An arginine in the middle of a lysine-arginine-arginine run is the most distinctive residue of this site, which lies mostly on strands of a TIGR04076 family protein and mixes that positive charge with nearby acids. The binder was an antibody Fv, a heavy and a light variable domain, and each mutant was built on the working design, the best found up to that point. Every structure and every outcome reported here was computed; none was measured. Residues were numbered sequentially along each chain.

Target sequence: MADDSFELFDLRVEAVVPEGKPIYCGAKAGDYFELKGEMLSMPTGQGFSIYSIAAVLPLLAAKQRPTHRNDWMTSDAEIACPDPNCASRLRIVRTGKRRFSHSETTAVPLPKETDQR

Starting design: VH: EVQLVESGGGVVQPGRSLRLSCAASEFTFSKYYMHWVRQAPGKGLEWVALIWPDGSNKYYADSVKGRFTISRDNSKNTLYLQMNSLRAEDTAVYYCARNEDDEENIPGGMDVWGQGTTVTVSS VL: EIVMTQSPAFMSATPGDKVNISCKASQDVASNVNWYQQKPGEAAIFIIQEAEKLAPGISPRFSGSGYGTDFTLTINNIESEDAAYYFCLQFYHFRFTFGGGTKVEIK

Backbone model:
Amino acid sequence: MADDSFELFDLRVEAVVPEGKPIYCGAKAGDYFELKGEMLSMPTGQGFSIYSIAAVLPLLAAKQRPTHRNDWMTSDAEIACPDPNCASRLRIVRTGKRRFSHSETTAVPLPKETDQR
Amino acid sequence: EVQLVESGGGVVQPGRSLRLSCAASEFTFSKYYMHWVRQAPGKGLEWVALIWPDGSNKYYADSVKGRFTISRDNSKNTLYLQMNSLRAEDTAVYYCARNEDDEENIPGGMDVWGQGTTVTVSS
Amino acid sequence: EIVMTQSPAFMSATPGDKVNISCKASQDVASNVNWYQQKPGEAAIFIIQEAEKLAPGISPRFSGSGYGTDFTLTINNIESEDAAYYFCLQFYHFRFTFGGGTKVEIK
Repeated sequence: MADDSFELFDLRVEAVVPEGKPIYCGAKAGDYFELKGEMLSMPTGQGFSIYSIAAVLPLLAAKQRPTHRNDWMTSDAEIACPDPNCASRLRIVRTGKRRFSHSETTAVPLPKETDQR
Repeated sequence: EVQLVESGGGVVQPGRSLRLSCAASEFTFSKYYMHWVRQAPGKGLEWVALIWPDGSNKYYADSVKGRFTISRDNSKNTLYLQMNSLRAEDTAVYYCARNEDDEENIPGGMDVWGQGTTVTVSS
Repeated sequence: EIVMTQSPAFMSATPGDKVNISCKASQDVASNVNWYQQKPGEAAIFIIQEAEKLAPGISPRFSGSGYGTDFTLTINNIESEDAAYYFCLQFYHFRFTFGGGTKVEIK
């Protein structure tokens, strides 16, 4: 394959709805959305709280990249609901690998391997 | 060498329950995602369920969702499948399988399979 | 739901032949496909990881290729011990589905 290729993870973000606990974000057990590359999708007819999406959004790009084994980004997968009174959580799971080509994803050229940067 | 040994299969009537066990040895069981897979007589393989290393998350095939429960006891190196409301279509050899090992240790395919235990559901 | 369509269902081969087995996914699964060999009465054996990677201890006569929706298992210089049932597994987004399988017989 092209020598400018690299792999990222695809992701799934799930609502975790503890039984018998107060939920104020509208989350239902089984609610989720997926990232396939940069494209977000969810089941037809399902909603997902914009506040919950906002809470995880800063983490998604980092979770899509391979991270050092000792990095907390490697191990930690659950995020609290932004409402401090809501017991729901959000779980981010790496769900597969997807191959990309640098030249197909950005116009910025790679530095030559012999460049000192 | 890594071993997975299933047990608990048998012949039961429709509507009854069975609990399958899978004893794991020669690897750090609590590190791995685990699967159940089944194969009906003369048919191909069907994935059944997946459980996280710590038991915190579980996934099921639509055909068994609501009737089967996967669980694990890491202190006993044992994986379980509780099968309720059994149907004739559940007749199969049930395999325990270990998630393949890779650097990120994420849910994926399977690298080690047990020999299977047979479940027969007939009146 | 992602369906894996595997072909052919059966084939006969002569020792030394090159054999190709196809799996086609109903949706893009990138490289998230494994291949397995299963002999009668035995547990499946892992042969190809992530479409193209040879599993540890498996003969280099086996190879895999494909990306996205179309995947191929190739057995070069087939031997009598390769008579078995072969199947693919896609494992993308927790939608684990197996192909229907290919029975390979050696003449």

In the starting model, the arginine at the centre of that run, target R98, formed a salt bridge with light D28 in CDR-L1. Light E50 in CDR-L2 paired with target K97, and light Y92, H93 and F94 in CDR-L3 covered target residues from D10 to T95. Heavy I106 in CDR-H3 rested against target F9 and R94.

The first mutant carried two light-chain CDR-L1 replacements, D28T and N32F, and was a far poorer predicted binder, so the working design stood. D28 had paired with target R98, while N32 had lain against G96 and hydrogen-bonded to the backbone of K97. The mutant's interface could not be placed reliably. Neither new side chain carries a charge to offer R98, which may have mattered, but the two edits were not separated.

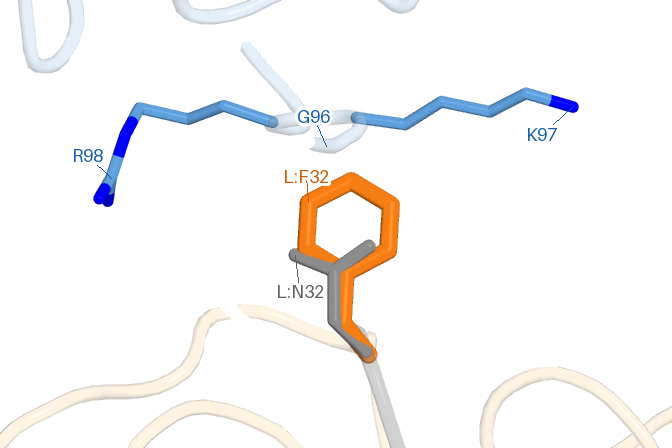
Light N32F laid onto the earlier design's pose, with the old side chain in gray, the new one in orange and target G96, K97 and R98 in blue. Each close-up shows one of several predicted models, with close polar atoms joined by dashes; some don't hold up in repeat predictions, and the text doesn't count them.

Heavy I106L in CDR-H3 was combined with light D28E, and this mutant was about as good a predicted binder as the working design, which was kept. L106 moved from target F9 and R94 to R94, T95 and G96. E28 made only slight contact with R98, and light A30 lost its contact there. Heavy N105 gained a hydrogen bond to the backbone of T74. Both replacements preserved the character of the original side chain, greasy or acidic, which probably helped.

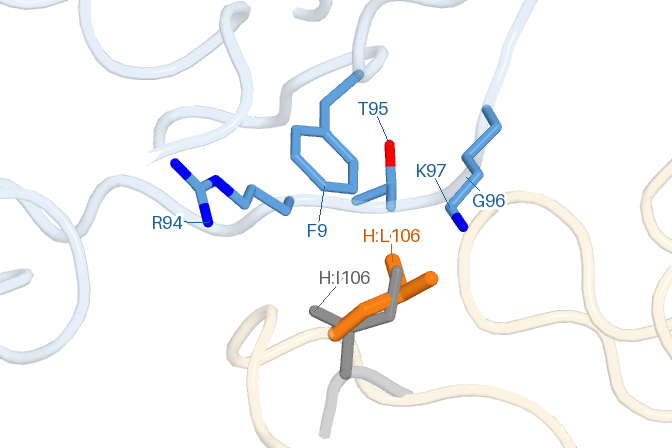
Heavy I106L, shown with target F9, R94, T95, G96 and K97.

Light D28R, made alone, was a far poorer predicted binder, and the working design did not change. The aspartate's salt bridge with target R98 was replaced by a positive side chain for which no reliable position was found. Repulsion between two arginines is the likely reason.

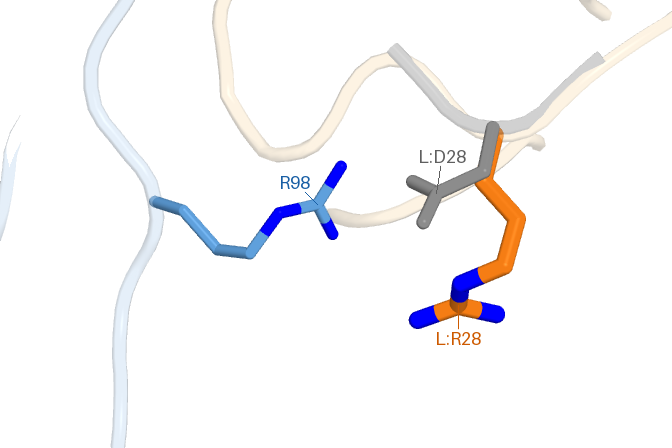
Light D28R laid onto the earlier design's pose, with target R98.

Heavy S56R in CDR-H2 left the mutant level with the working design as a predicted binder, and it was not carried forward. S56 had only grazed target R91, and R56 settled on nothing steady. An arginine has little to gain beside another arginine, which may be why the added length brought no benefit.

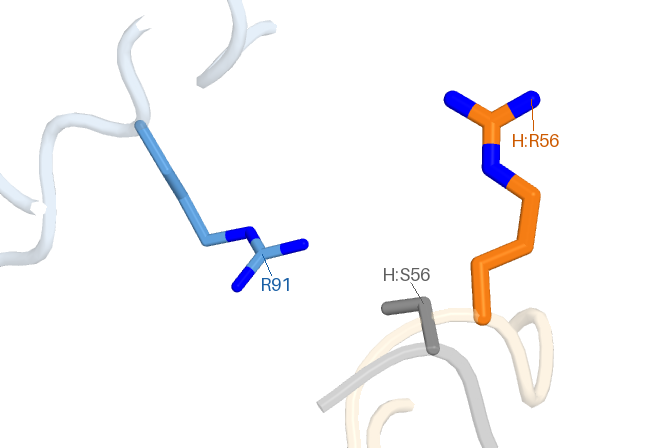
Heavy S56R, shown with target R91.

Two neighbouring CDR-L1 replacements, light S31G and N32Y, gave a far poorer predicted binder, leaving the working design in place. S31 had made slight contact with target E7 and K97; N32 had touched G96 and hydrogen-bonded to the backbone of K97. No trustworthy interface was modelled for the mutant. Tyrosine is much bulkier than asparagine and may not have fitted, although the glycine could equally have contributed.

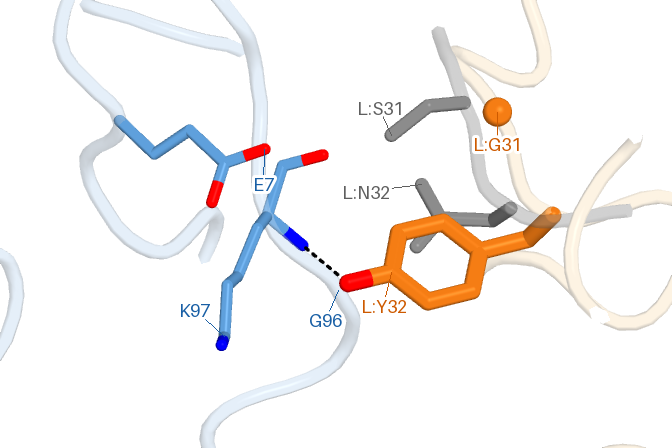
Light N32Y and S31G, shown with target E7, G96 and K97.

Heavy D102E in CDR-H3 was paired with light D28Y, and the result was again a far poorer predicted binder; the working design was retained. Heavy D102 had made only slight contact with target K97, whereas light D28 held the salt bridge with R98. The model could not place the mutant with confidence. Tyrosine cannot supply the lost negative charge, a plausible cause, though the pair was tested only together.

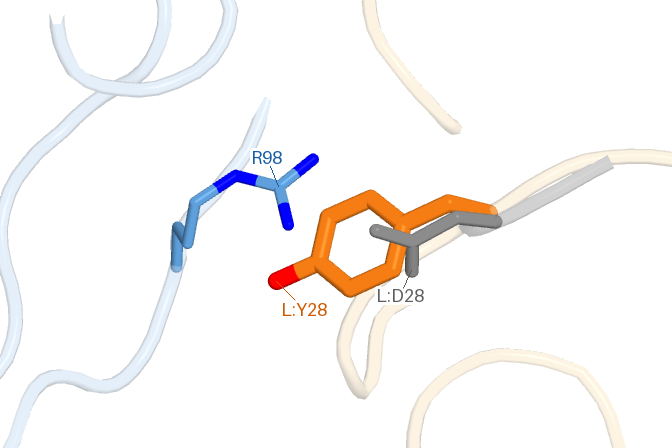
Light D28Y laid onto the earlier design's pose, with target R98.

Light D28A, a single replacement, was a far poorer predicted binder, and the working design stayed as it was. Alanine removed the partner of target R98 without adding bulk or opposing charge, and the mutant's interface became uncertain. The simplest inference is that the lost negative charge itself was costly.

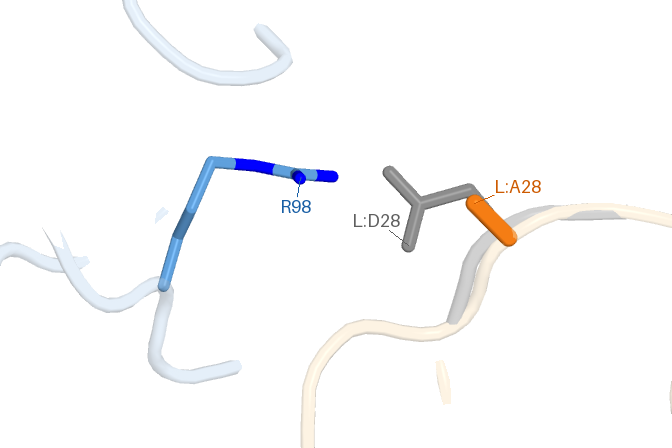
Light D28A laid onto the earlier design's pose, with target R98.

Heavy E103G in CDR-H3 made no real difference to predicted binding, and the working design was kept. Neither the glutamate nor the glycine had a steady contact with the target, which fits the flat outcome.

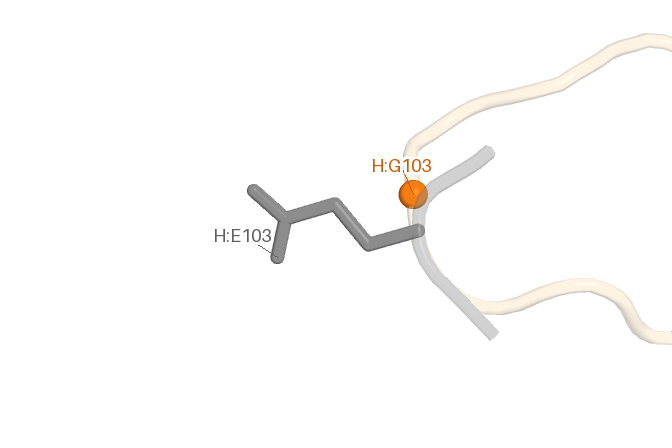
Heavy E103G, with no target residue close enough to be drawn.

Light R95K in CDR-L3 produced a mutant that matched the working design as a predicted binder without displacing it. R95 had formed a salt bridge with target E34 and a hydrogen bond to Y32, but sat close to the like-charged R12. K95 held none of these contacts, while light Y92 gained contact with G96. The benefit of the arginine's pairing may have been offset by its closeness to R12.

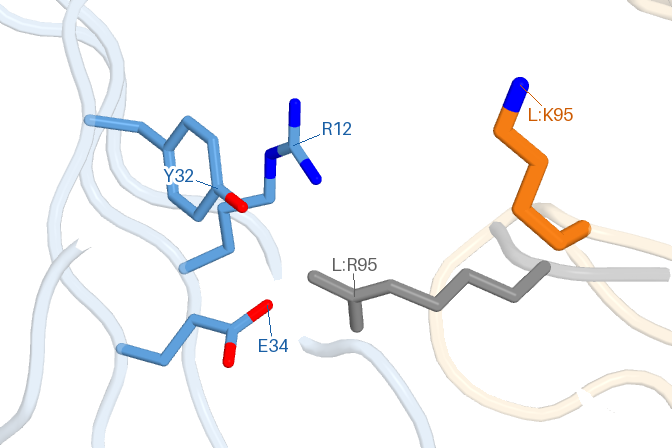
Light R95K, shown with target R12, Y32 and E34.

Heavy Y59N in CDR-H2 and light H93N in CDR-L3 together gave a better predicted binder, which became the working design. Heavy Y59 had touched and hydrogen-bonded to target E14; N59 did neither. Light N93 kept the backbone pairing with T95 and added hydrogen bonds to R12 and E34. Those polar contacts may have outweighed the loss at E14, but the edits were not tested apart.

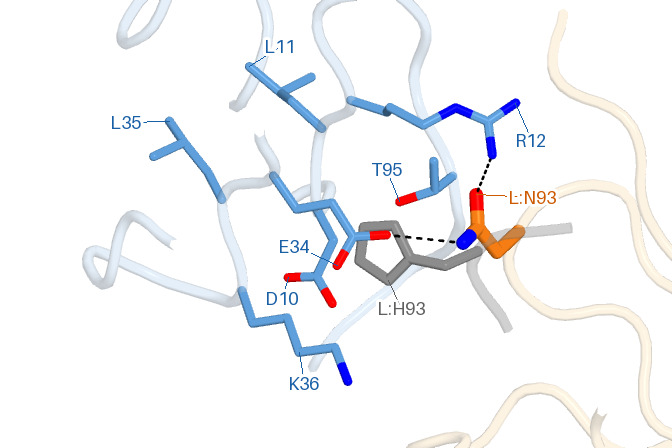
Light H93N, shown with target D10, L11, R12, E34, L35, K36 and T95.

Heavy D101I in CDR-H3 and light Y92L in CDR-L3 made a far poorer predicted binder, so the working design was unchanged. D101 had no steady target contact, but Y92 hydrogen-bonded to target D10 and lay against D10, T95 and G96. No dependable pose emerged for the mutant. Leucine has no hydroxyl with which to replace that hydrogen bond, a possible reason, with the share of D101I unknown.

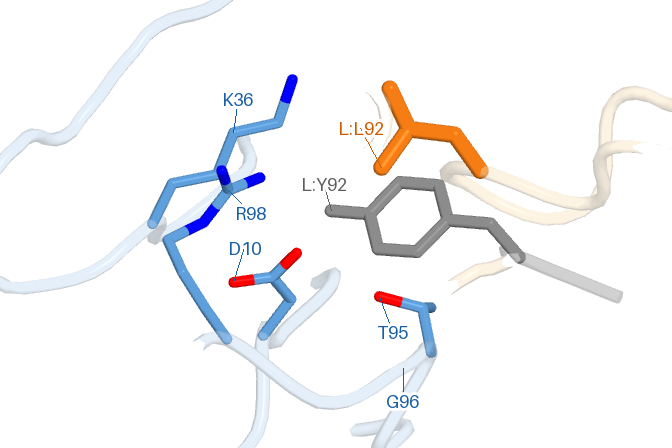
Light Y92L, shown with target D10, K36, T95, G96 and R98.

Light D28N and N93V were introduced together, and the mutant was a far poorer predicted binder; the working design held. D28 still paired with target R98, and N93 still hydrogen-bonded to R12 and E34. The new interface was not modelled reliably. Both edits removed charge or polarity where the target is charged, so either or both could be responsible.

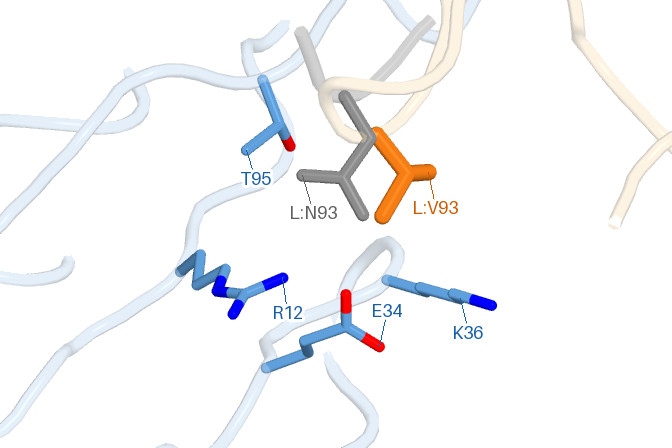
Light N93V, shown with target R12, E34, K36 and T95.

Light E52D in CDR-L2, made alone, was a better predicted binder and was carried forward as the working design. The salt bridge with target R99 survived the change to a shorter acid. Around it, light S31 came into contact with R99 and light E50 gained a backbone hydrogen bond to it, while N93 lost its bond to E34. The shorter side chain may have allowed a closer fit around R99.

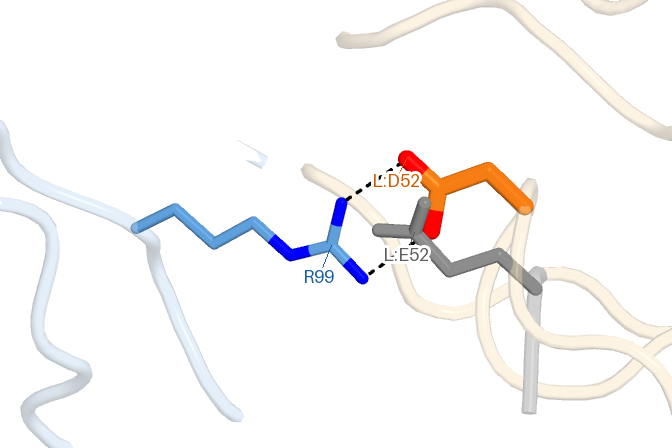
Light E52D, shown with target R99.

Heavy W52R in CDR-H2 and D101Y in CDR-H3 were combined, giving a better predicted binder that became the new working design. By this stage W52 had no steady target contact, and R52 had none either. Y101, however, lay against target K97, where D101 had touched nothing steadily. An aromatic ring can pack well along a lysine side chain, which may have helped, though W52R cannot be ruled out as a contributor.

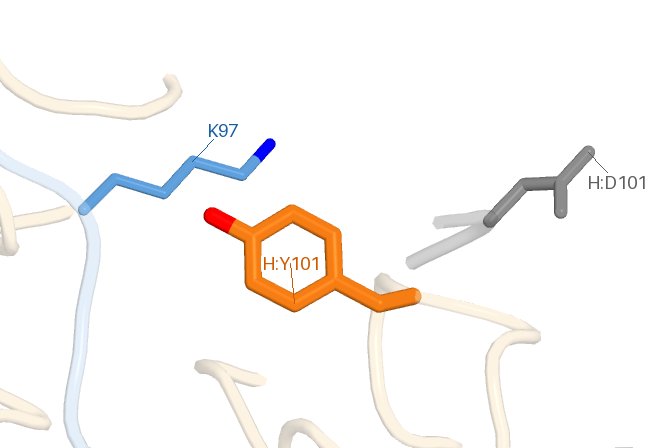
Heavy D101Y, shown with target K97.

Heavy I106V in CDR-H3 and light E50W in CDR-L2 yielded a poorer predicted binder, and the working design was kept. V106 touched target R94 instead of F9 and G96. W50 lay against K97 but lost the salt bridge that E50 had made there, and heavy Y101 also left K97. Loss of the acid's charge is one likely cause, but the smaller V106 may share the blame.

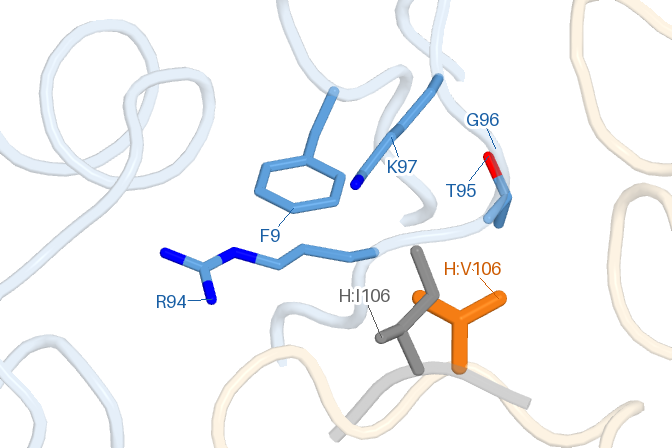
Heavy I106V, shown with target F9, R94, T95, G96 and K97.

Light N93H, which restored the starting residue, was on its own a poorer predicted binder, so N93 remained in the working design. H93 kept the hydrogen bond to target R12 and the backbone pairing with T95, and even added a bond to E34. The contacts therefore do not explain the drop; the ring's greater bulk is only a possibility.

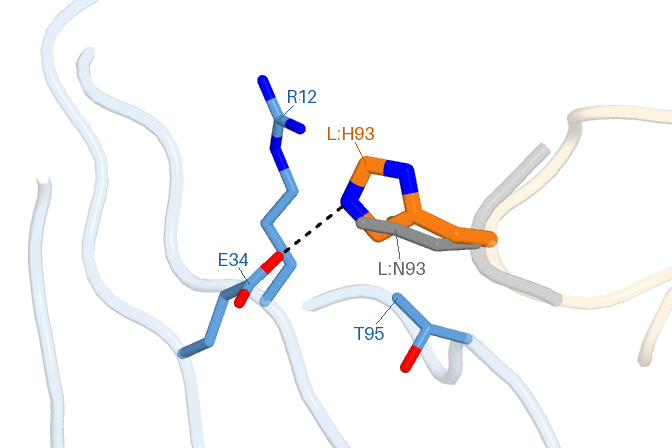
Light N93H, shown with target R12, E34 and T95.

Light Y92E was a far poorer predicted binder, and the working design was not replaced. Y92 had hydrogen-bonded to target D10 and covered D10, K36, T95 and G96. E92 lost that cover and sat close to the like-charged D10, so repulsion probably contributed.

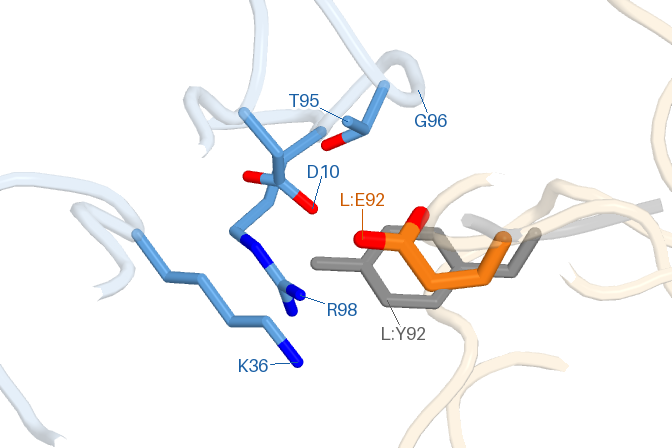
Light Y92E, shown with target D10, K36, T95, G96 and R98.

The overall best was therefore the mutant that had gained heavy W52R and D101Y, on top of heavy Y59N and light H93N and E52D. It was a far better predicted binder than the starting design, with moderate confidence in its modelled interface.

Final design: VH: EVQLVESGGGVVQPGRSLRLSCAASEFTFSKYYMHWVRQAPGKGLEWVALIRPDGSNKNYADSVKGRFTISRDNSKNTLYLQMNSLRAEDTAVYYCARNEYDEENIPGGMDVWGQGTTVTVSS VL: EIVMTQSPAFMSATPGDKVNISCKASQDVASNVNWYQQKPGEAAIFIIQEADKLAPGISPRFSGSGYGTDFTLTINNIESEDAAYYFCLQFYNFRFTFGGGTKVEIK

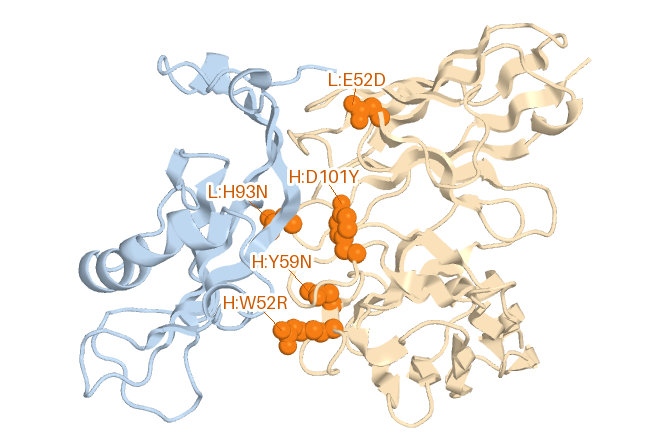
The whole final complex, with the target in pale blue, the binder in pale orange and the side chains that differ from the start as orange spheres.

For this target, the predictions favored a light chain that brings acids to the basic strand. Position 28 needed a negative charge facing R98: alanine and arginine each failed alone, while glutamate was tolerated alongside heavy I106L. Light D52 suited R99 better than the longer glutamate. Light E50 paired with K97, and its replacement by tryptophan looked unfavorable, though only in company with heavy I106V. Light Y92 was best left as tyrosine, above all not made acidic beside D10. Asparagine was preferred to histidine at light 93, and a small polar N32 seemed safer than a large aromatic, though both aromatics were tested with a second edit. On the heavy chain, a greasy residue at 106 and tyrosine at 101 looked useful, the latter with the doubt that W52R came with it. Heavy 56, heavy 103 and light 95 had little influence in the changes tried.